The site on this target, a bacterial CBS domain-containing protein, poses a problem of mixed chemistry. Its helices and loops present aromatic and aliphatic side chains among histidines and charged groups, and a binder has to cover the oily surfaces without stranding polar atoms away from water. The candidate is a 65-residue minibinder with two helices, which at first has no reliable placement on the target.

Target sequence: MLVKNVMRKDVITVERATTLRELMNIFHKYTFHTIPVIEDEKIIGIVELEHLCRVFQPHPLHIHELLKTVPFLQEEERDIFELDITAEMAELCLVDDIMERKFLTVKENATVQEAQRLMKLHQTQRLLVVNKKNNLMGMINLFDIILSLFKEKGIY

Starting binder sequence: SMSEEERLAEIARDFLERYGRAHEAIHELVGLAAEDGRYWRLFRAALAEEERLIDEFVRKVEEVL

In silico complex, binder last:
């Protein structure tokens, strides 16, 4: 079974200048966890739902040091972290500011076993799928591979 | 007792049901969190739950195989 036979082909992409608000709306509207960033038809990075959580957290060390020196603020620590996202950040922050430049790809004609091996080796459950020219063709998830193999063998 | 194939099918059905609910919740919560920062805690919790379900699925499959 080849990666191209299992991969999700209807991939949504963004670009450097996409705002965080636009990105969050895309994540709200579509069911993808990882969105490739494209420039001049090339993959230049990725944005993931997990990255949103890290971008909007305050600098934990700085806040913890402040809380140690101003005891009455320690009771408000939970509320401080809950105010990490503002409308201003959503409009001013761009994909270019938060994208991960390190990403993993697999060729569309690779076997799903090779994709599984790459996922295990790099401790990831998602790969971008590219053609011979490194153009984006889709995305593949570990659980989709497993479930597709089950269906092919009549298990599920 | 259940065959290997029957055990794998049960694992797959259980995962699909639980993952589907967690996955849908995550995408709704990101929309809410875009408008209200108080939803970020729930969004983080739902992400953690989805990752746990995926890891559990993979582990259960490996234990059968």
């Amino acid at each position: 079974m080849l990666v191209k036979n299992v991969m999700r082909k209807d991939v949504i992409t963004v670009e450097r200048a996409t705002t965080l608000r636009e990105l969050m709306n895309i994540f709200h509207k579509y069911t993808f966890h990882t969105i490739p960033v494209i420039e001049d038809e090339k993959i230049i990075g990725i944005v993931e739902l997990e990255h949103l959580c890290r971008v909007f957290q305050p600098h934990p060390l700085h806040i913890h040091e402040l809380l140690k020196t101003v005891p009455f603020l320690q009771e408000e620590e939970r509320d401080i972290f809950e105010l990490d996202i503002t409308a201003e950040m959503a409009e001013l922050c761009l994909v270019d500011d938060i994208m991960e430049r390190k990403f993993l790809t697999v060729k569309e004609n690779a076997t799903v076993q090779e994709a599984q091996r790459l996922m295990k080796l790099h401790q990831t459950q998602r790969l971008l799928v590219v053609n011979k020219k490194n153009n984006l063709m889709g995305m593949i998830n570990l659980f989709d591979i497993i479930l597709s193999l089950f269906k092919e063998k009549g298990i599920y | 007792s259940m065959s290997e194939e029957e055990r794998l099918a049960e694992i797959a059905r259980d995962f699909l049901e639980r993952y589907g609910r967690a996955h849908e919740a995550i995408h709704e919560l990101v929309g809410l969190a875009a408008e209200d920062g108080r939803y970020w805690r729930l969004f983080r919790a739902a992400l953690a739950e989805e990752e746990r379900l995926i890891d559990e699925f993979v582990r259960k499959v490996e234990e059968v195989l």

Every structure and effect on binding described here is a prediction model's presumably sensible guess, and none has been measured. Each mutant is made from, and compared with, the best design so far, called the parent sequence. Swaps always refer to the binder.

## Mutant 1: positions 13, 30 and 47

What does Arg13Ile + Val30Phe + Leu47Ile do, making the first helix oilier and reshaping a side chain on the second?

Prediction: The modelled interaction gets weaker. Neither the starting binder nor this mutant settles into a trustworthy position, so there are no contacts to explain the difference. The swaps are dropped.

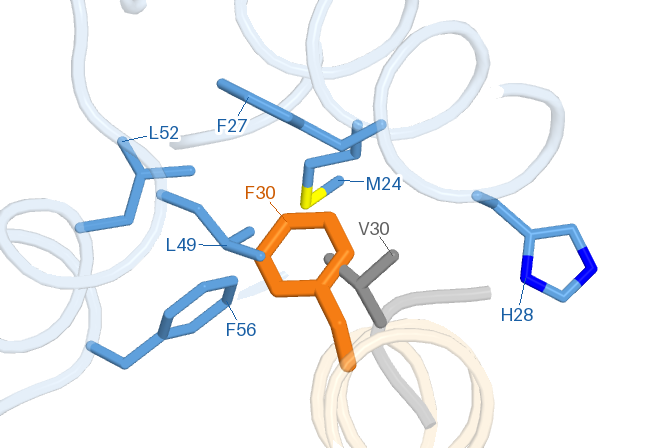
Val30Phe is shown near target Met24, Phe27 and His28, with the old side chain in gray, the new one in orange and target residues in blue. Each close-up shows one of several predicted models, with close polar atoms joined by dashes; the text follows the consensus of the predictions, so the two can differ.

## Mutant 2: position 27

What happens when His27Phe exchanges one ring for another in the first helix?

Prediction: Predicted affinity rises. The binder now takes up a defined position, with its new Phe27 nestled against target Phe27, Thr31, Phe32, His33 and Leu49, and a backbone hydrogen bond to target His28. This largely aromatic patch probably suits a nonpolar ring better than histidine, whose nitrogens need partners when buried. The swap enters the parent sequence.

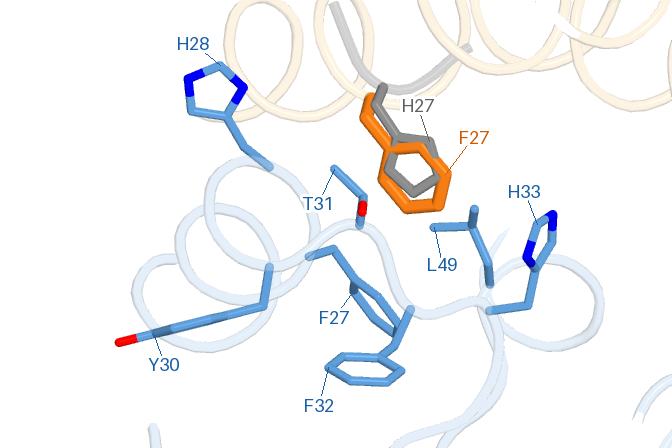
His27Phe is shown with target Phe27, His28, Thr31, Phe32, His33 and Leu49.

## Mutant 3: positions 26, 27, 54 and 55

How does the binder respond to Ile26Arg + Phe27Tyr + Ile54Lys + Asp55Asn, an adjacent pair on each helix?

Prediction: There is a large predicted loss, and the binder can no longer be placed reliably. In the parent sequence, Ile26 grazes target Leu49, Phe27 occupies the aromatic patch, Ile54 rests on target Phe143 and Asp55 hydrogen bonds to target Gln125. Bringing charges and a hydroxyl to oily surfaces is plausibly costly, though no single swap can be blamed. None is kept.

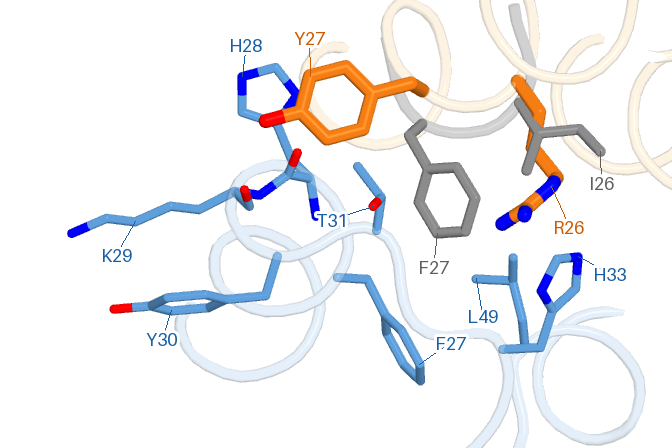
Phe27Tyr and Ile26Arg are overlaid on the parent sequence's pose, beside target Phe27, His28, Thr31, His33 and Leu49.

## Mutant 4: position 8

Does Leu8Ile, which moves a methyl branch near the start of the first helix, make a difference?

Prediction: The predicted effect is negative. Binder Leu8 lies against target Phe150 and Ile155, and with isoleucine the whole arrangement becomes uncertain. Since the two residues match in size and are similarly oily, shape or leucine's greater preference for helices is the likely cause. Leu8 stays.

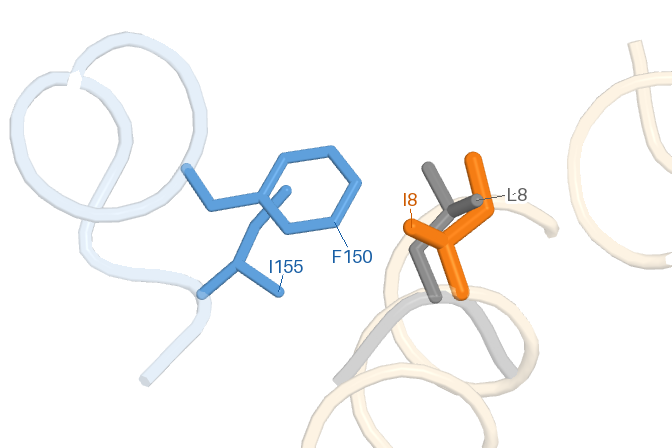
Leu8Ile is shown beside target Phe150 and Ile155.

## Mutant 5: positions 8, 9 and 47

What follows from Leu8Phe + Ala9Trp + Leu47Asn, with rings on the first helix and an amide on the second?

Prediction: The combination is predicted to be very damaging. In the parent sequence, Leu8 and Ala9 share target Ile155, while Leu47 meets target Leu49 and Glu50. The mutant has no dependable docking position. The rings may crowd their site, and asparagine may give up useful nonpolar surface. The parent sequence is unchanged.

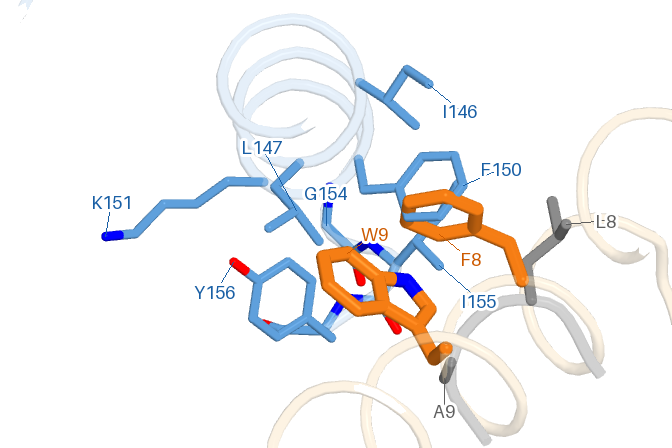
Ala9Trp and Leu8Phe are overlaid on the parent sequence's pose, near target Phe150, Ile155 and Tyr156.

## Mutant 6: positions 26, 44 and 47

How does Ile26Tyr + Arg44Tyr + Leu47Arg fare, adding tyrosines and moving a positive charge one turn along the second helix?

Prediction: Predicted affinity falls sharply, and the swaps are discarded. Binder Ile26 sits at the edge of target Leu49, and binder Arg44 leans on target Cys53. An arginine at 47 might seem a partner for target Glu50, but the leucine it replaces also covers target Leu49. With no credible complex for the mutant, the cause remains open.

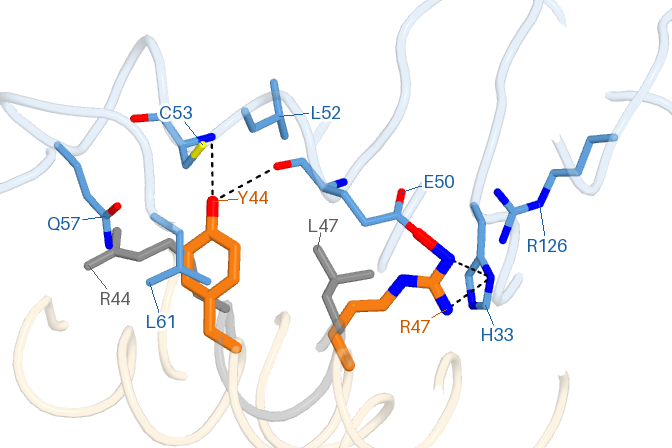
Leu47Arg and Arg44Tyr are shown with target Glu50, Leu52, Cys53 and Gln57.

## Mutant 7: position 40

What is the effect of Trp40Phe, a smaller aromatic residue early in the second helix?

Prediction: The modelled interaction gets stronger. Tryptophan touches target Met24, Leu52, Phe56 and Ile85, whereas phenylalanine sits on target Leu52, Cys53 and Phe56. Next door, binder Arg41 loses touch with target Glu82. The compact, wholly nonpolar ring seems to fit this oily patch better despite its shorter reach. Phe40 is carried forward.

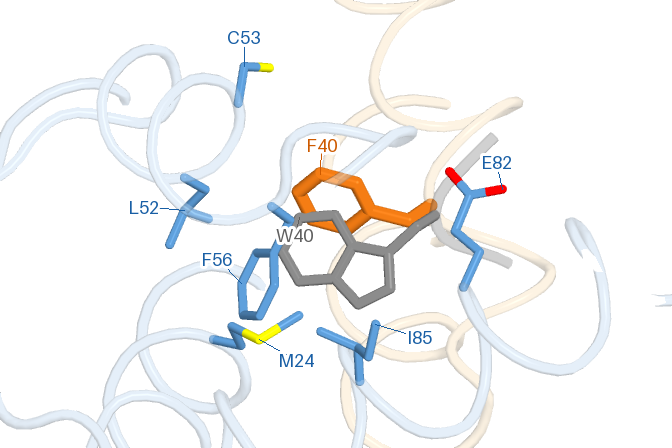
Trp40Phe is shown among target Met24, Leu52, Cys53, Phe56 and Ile85.

## Mutant 8: position 61

What does Val61Met change, with its longer, more flexible side chain near the end of the second helix?

Prediction: It brings a predicted loss. Valine touches target Ile146 and Phe150, but methionine keeps only Phe150. Binder Leu16 gains target Phe143, while binder Arg38, Ile54 and Asp55 lose target Leu83, Phe143 and Gln125, respectively. The extra length may nudge the whole binder aside. Val61 remains.

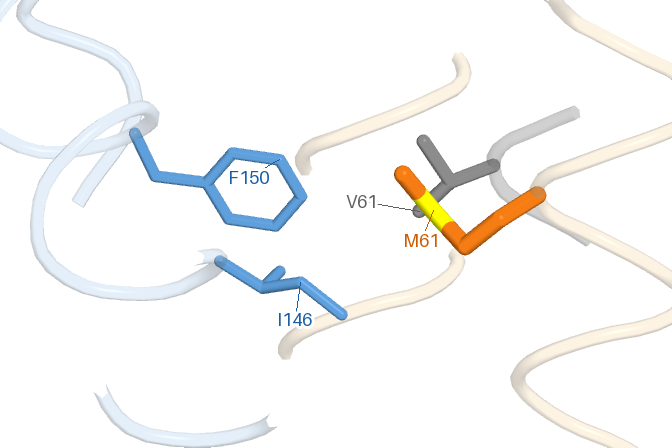
Val61Met is shown next to target Ile146 and Phe150.

## Mutant 9: positions 23, 29 and 35

How does His23Asn + Leu29Tyr + Glu35Asp play out along the first helix?

Prediction: The predicted effect is positive. Binder Glu35 only brushes target Arg21 and Asn25, but the shorter Asp35 forms a salt bridge with that arginine. Binder position 23 stays marginal, near target His33, and position 29 has no lasting contact before or after. The charge pair is a plausible explanation, although it is not tested alone. All three swaps join the parent sequence.

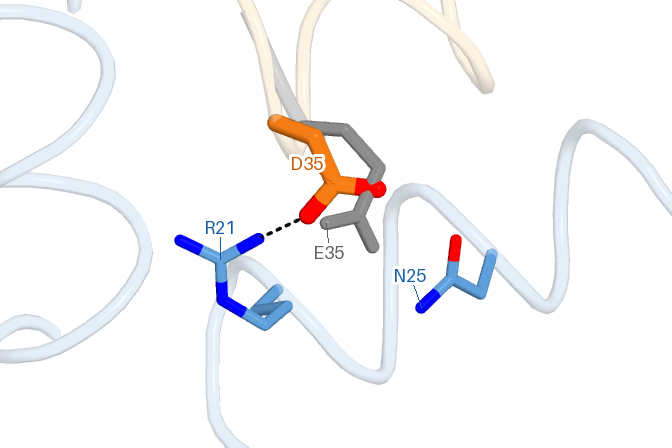
Glu35Asp is shown with target Arg21 and Asn25.

## Mutant 10: positions 12, 16, 54 and 57

What comes of redistributing nonpolar bulk across both helices with Ala12Leu + Leu16Met + Ile54Met + Phe57Ile?

Prediction: The set is predicted to be advantageous. Binder Leu12 offers more surface than alanine to target Phe150 and Tyr156. Binder Met16 keeps target Leu147 and trades Tyr156 for Phe143, while binder Met54 extends beyond target Phe143 to Gln125 and Leu142. Binder Ile57 holds target Ile146 and Phe150 but releases Phe143 and Leu147.

Elsewhere, contacts appear with target Asp79 and Lys153, and binder Asp55 loses its hydrogen bond. Better overall packing along the target's oily helix probably accounts for the gain, and the swaps are kept together.

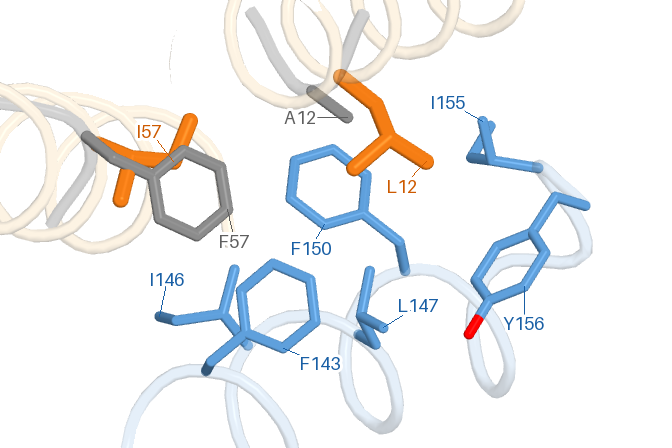
Phe57Ile and Ala12Leu are shown with target Phe143, Ile146, Leu147, Phe150 and Tyr156.

## Mutant 11: positions 19, 44 and 61

Where does Tyr19Met + Arg44His + Val61Trp take the design?

Prediction: The modelled interaction gets much weaker. Binder Met19 still meets target Phe143, and binder His44 retains target Cys53 but lacks arginine's salt bridge to Glu82. Binder Trp61 leaves target Ile146 to lie across Leu149, Phe150 and Lys153, and binder Glu5 and Leu8 lose contacts nearby. As with methionine, a bigger residue at 61 appears to disturb the fit, though here it may share the blame. The mutant is set aside.

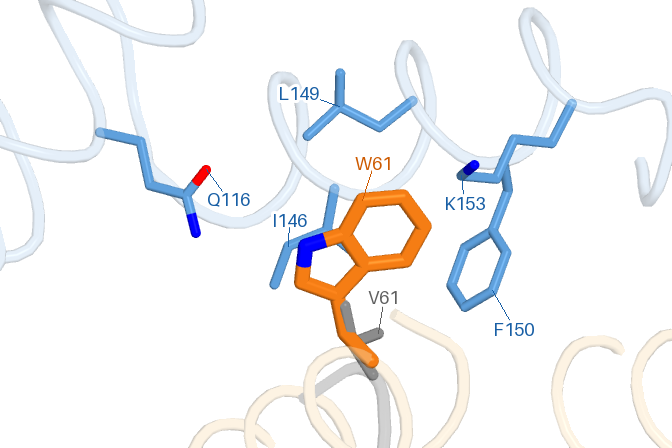
Val61Trp is shown near target Ile146, Leu149, Phe150 and Lys153.

## Mutant 12: positions 16, 23, 27 and 40

What if Met16Lys + Asn23His + Phe27His + Phe40Trp adds a lysine and restores three starting residues?

Prediction: Predicted affinity falls steeply, even though hydrogen bonds appear. Binder Lys16 bonds to target Tyr156, binder His23 to target Thr31 and His33, and binder His27 to the target backbone at Phe27, Tyr30 and Thr31. However, position 16 leaves target Phe143, position 27 loses packing against target Phe27, His33 and Leu49, and position 40 leaves target Cys53. Hydrogen bonds at an interface largely replace those made with water, so they probably cannot repay the lost packing. The parent sequence stands.

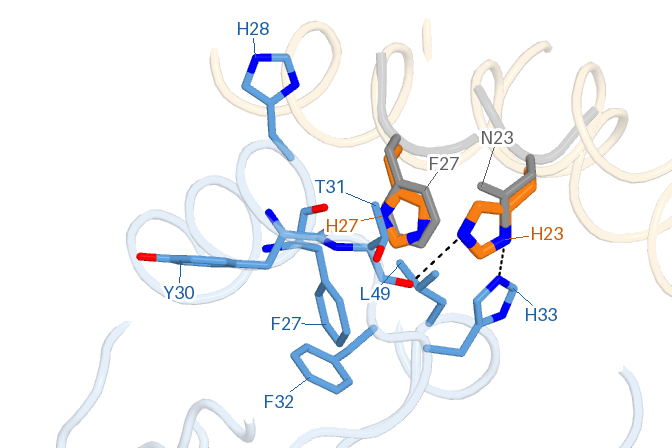
Phe27His and Asn23His are shown with target Phe27, Tyr30, Thr31, Phe32 and His33.

## Mutant 13: positions 12, 30, 41 and 47

How do the changes of size and charge in Leu12Val + Val30Lys + Arg41Lys + Leu47Phe add up?

Prediction: They give a large predicted loss and leave the binder's position unresolved. Binder Val30 normally tucks against target Met24, Phe27 and His28, where lysine's charge is presumably unwelcome. The other swaps alter the partners of target Phe150, Asp79 and Leu49, so they could also contribute. None goes forward.

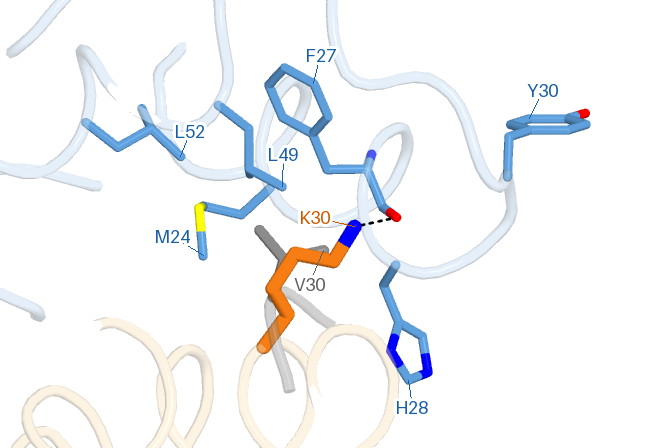
Val30Lys is shown near target Met24, Phe27, His28 and Leu49.

## Mutant 14: positions 22, 26 and 57

What results from Ala22Val + Ile26Val + Ile57Phe, which puts valines in the first helix and returns a ring to the second?

Prediction: There is a predicted gain. Binder Phe57 reaches target Phe143 as well as Ile146 and Phe150. Binder position 22 still has no persistent contact, and 26 still skims target Leu49. Binder Glu4 pairs with target Lys153 and binder Leu12 adds target Leu147, while binder Met16 and Tyr19 lose their hold on that helix. The ring may bridge the target's phenylalanines well, but since Ile57 also belongs to a favorable set, its own contribution is uncertain. All three swaps are adopted.

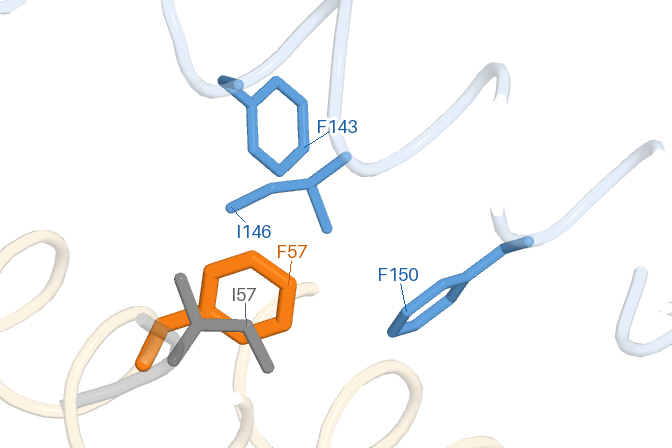
Ile57Phe is shown with target Phe143, Ile146 and Phe150.

## Mutant 15: positions 34, 35 and 50

What does Ala34Phe + Asp35Tyr + Glu50His do, placing rings where an alanine and two acids stand?

Prediction: The predicted effect is strongly negative. Binder Phe34 keeps target Met24 and adds Arg21, but binder Tyr35 loses the salt bridge to that arginine, and binder Val30 parts from target Met24. Binder His50 preserves glutamate's hydrogen bond and packing with target His33. The missing charge pair and crowding around target Met24 are likely causes. The swaps are rejected.

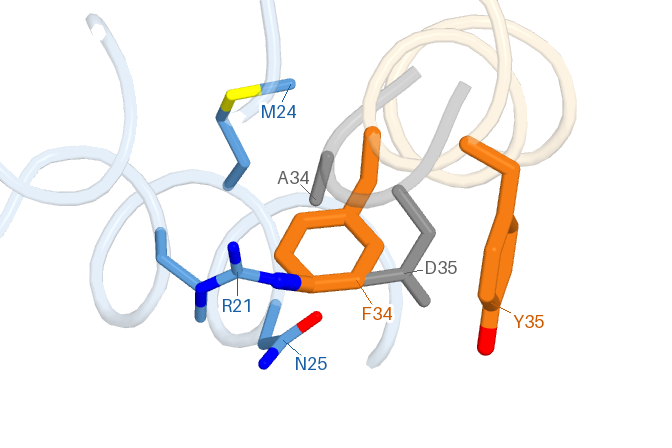
Ala34Phe and Asp35Tyr are shown beside target Arg21, Met24 and Asn25.

## Mutant 16: positions 43, 57 and 65

How does the binder take Phe43Trp + Phe57Tyr + Leu65Arg, in its second helix and tail?

Prediction: These swaps are predicted to be highly damaging, and no convincing complex emerges. In the parent sequence, Phe43 covers target Leu49, Leu52 and Cys53, Phe57 lies among target Phe143, Ile146 and Phe150, and Leu65 hardly reaches target Lys153. Both rings gain bulk and a polar group in oily surroundings, which may explain the loss. The parent sequence is retained.

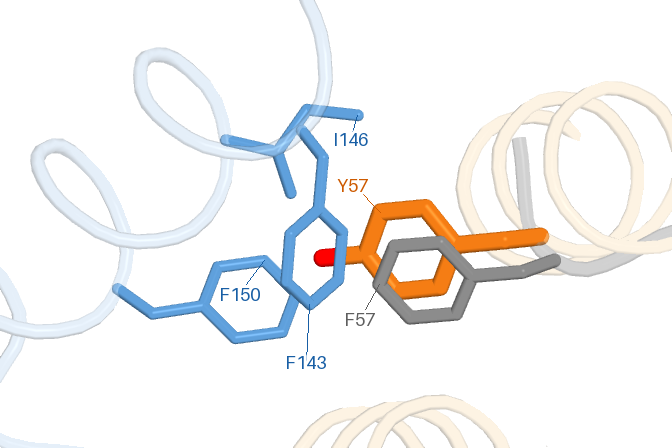
Phe57Tyr is overlaid on the parent sequence's pose, with target Phe143, Ile146 and Phe150.

## What this target wants

Mutant 14 is the best design overall, with a confidently modelled interface and a large predicted gain over the start.

Final binder sequence: SMSEEERLAEILRDFMERYGRVNEAVFEYVGLAADDGRYFRLFRAALAEEERLMDEFVRKVEEVL

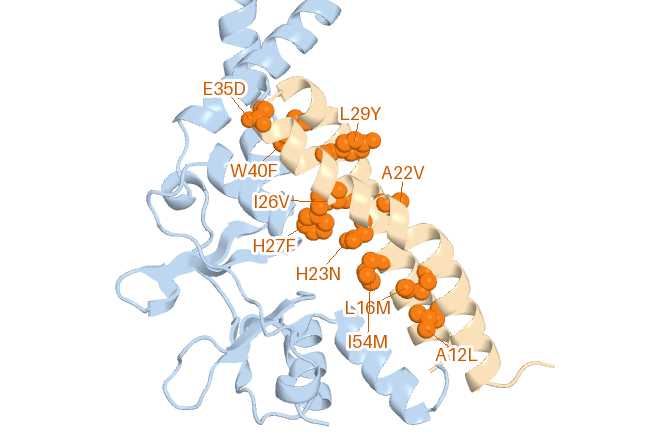
The final complex is shown with the target in pale blue, the binder in pale orange and side chains that differ from the start as orange spheres.

The predictions favor closely fitted nonpolar side chains on two target surfaces. On the first, spanning target Met24 to His33 and Leu49 to Phe56, single swaps support phenylalanine at binder positions 27 and 40. Binder Val30, Ala34, Phe43 and Leu47 complete that packing, though they are changed only in groups. On the second, from target Leu142 to Tyr156, single swaps support leucine at binder position 8 and compact valine at 61, accompanied by binder Leu12, Phe15, Met54, Phe57 and Val58.

Around these surfaces, the favored design gives polar residues specific partners: binder Asp35 with target Arg21, binder Arg41 with target Asp79, binder Glu4 with target Lys153, and binder Glu50 with target His33.

The predictions argue against isoleucine at binder position 8 and extra bulk at 61. Less directly, the grouped swaps warn against charges or polar groups at 27, 30, 47, 54 and 57, and against giving up nonpolar packing in exchange for hydrogen bonds.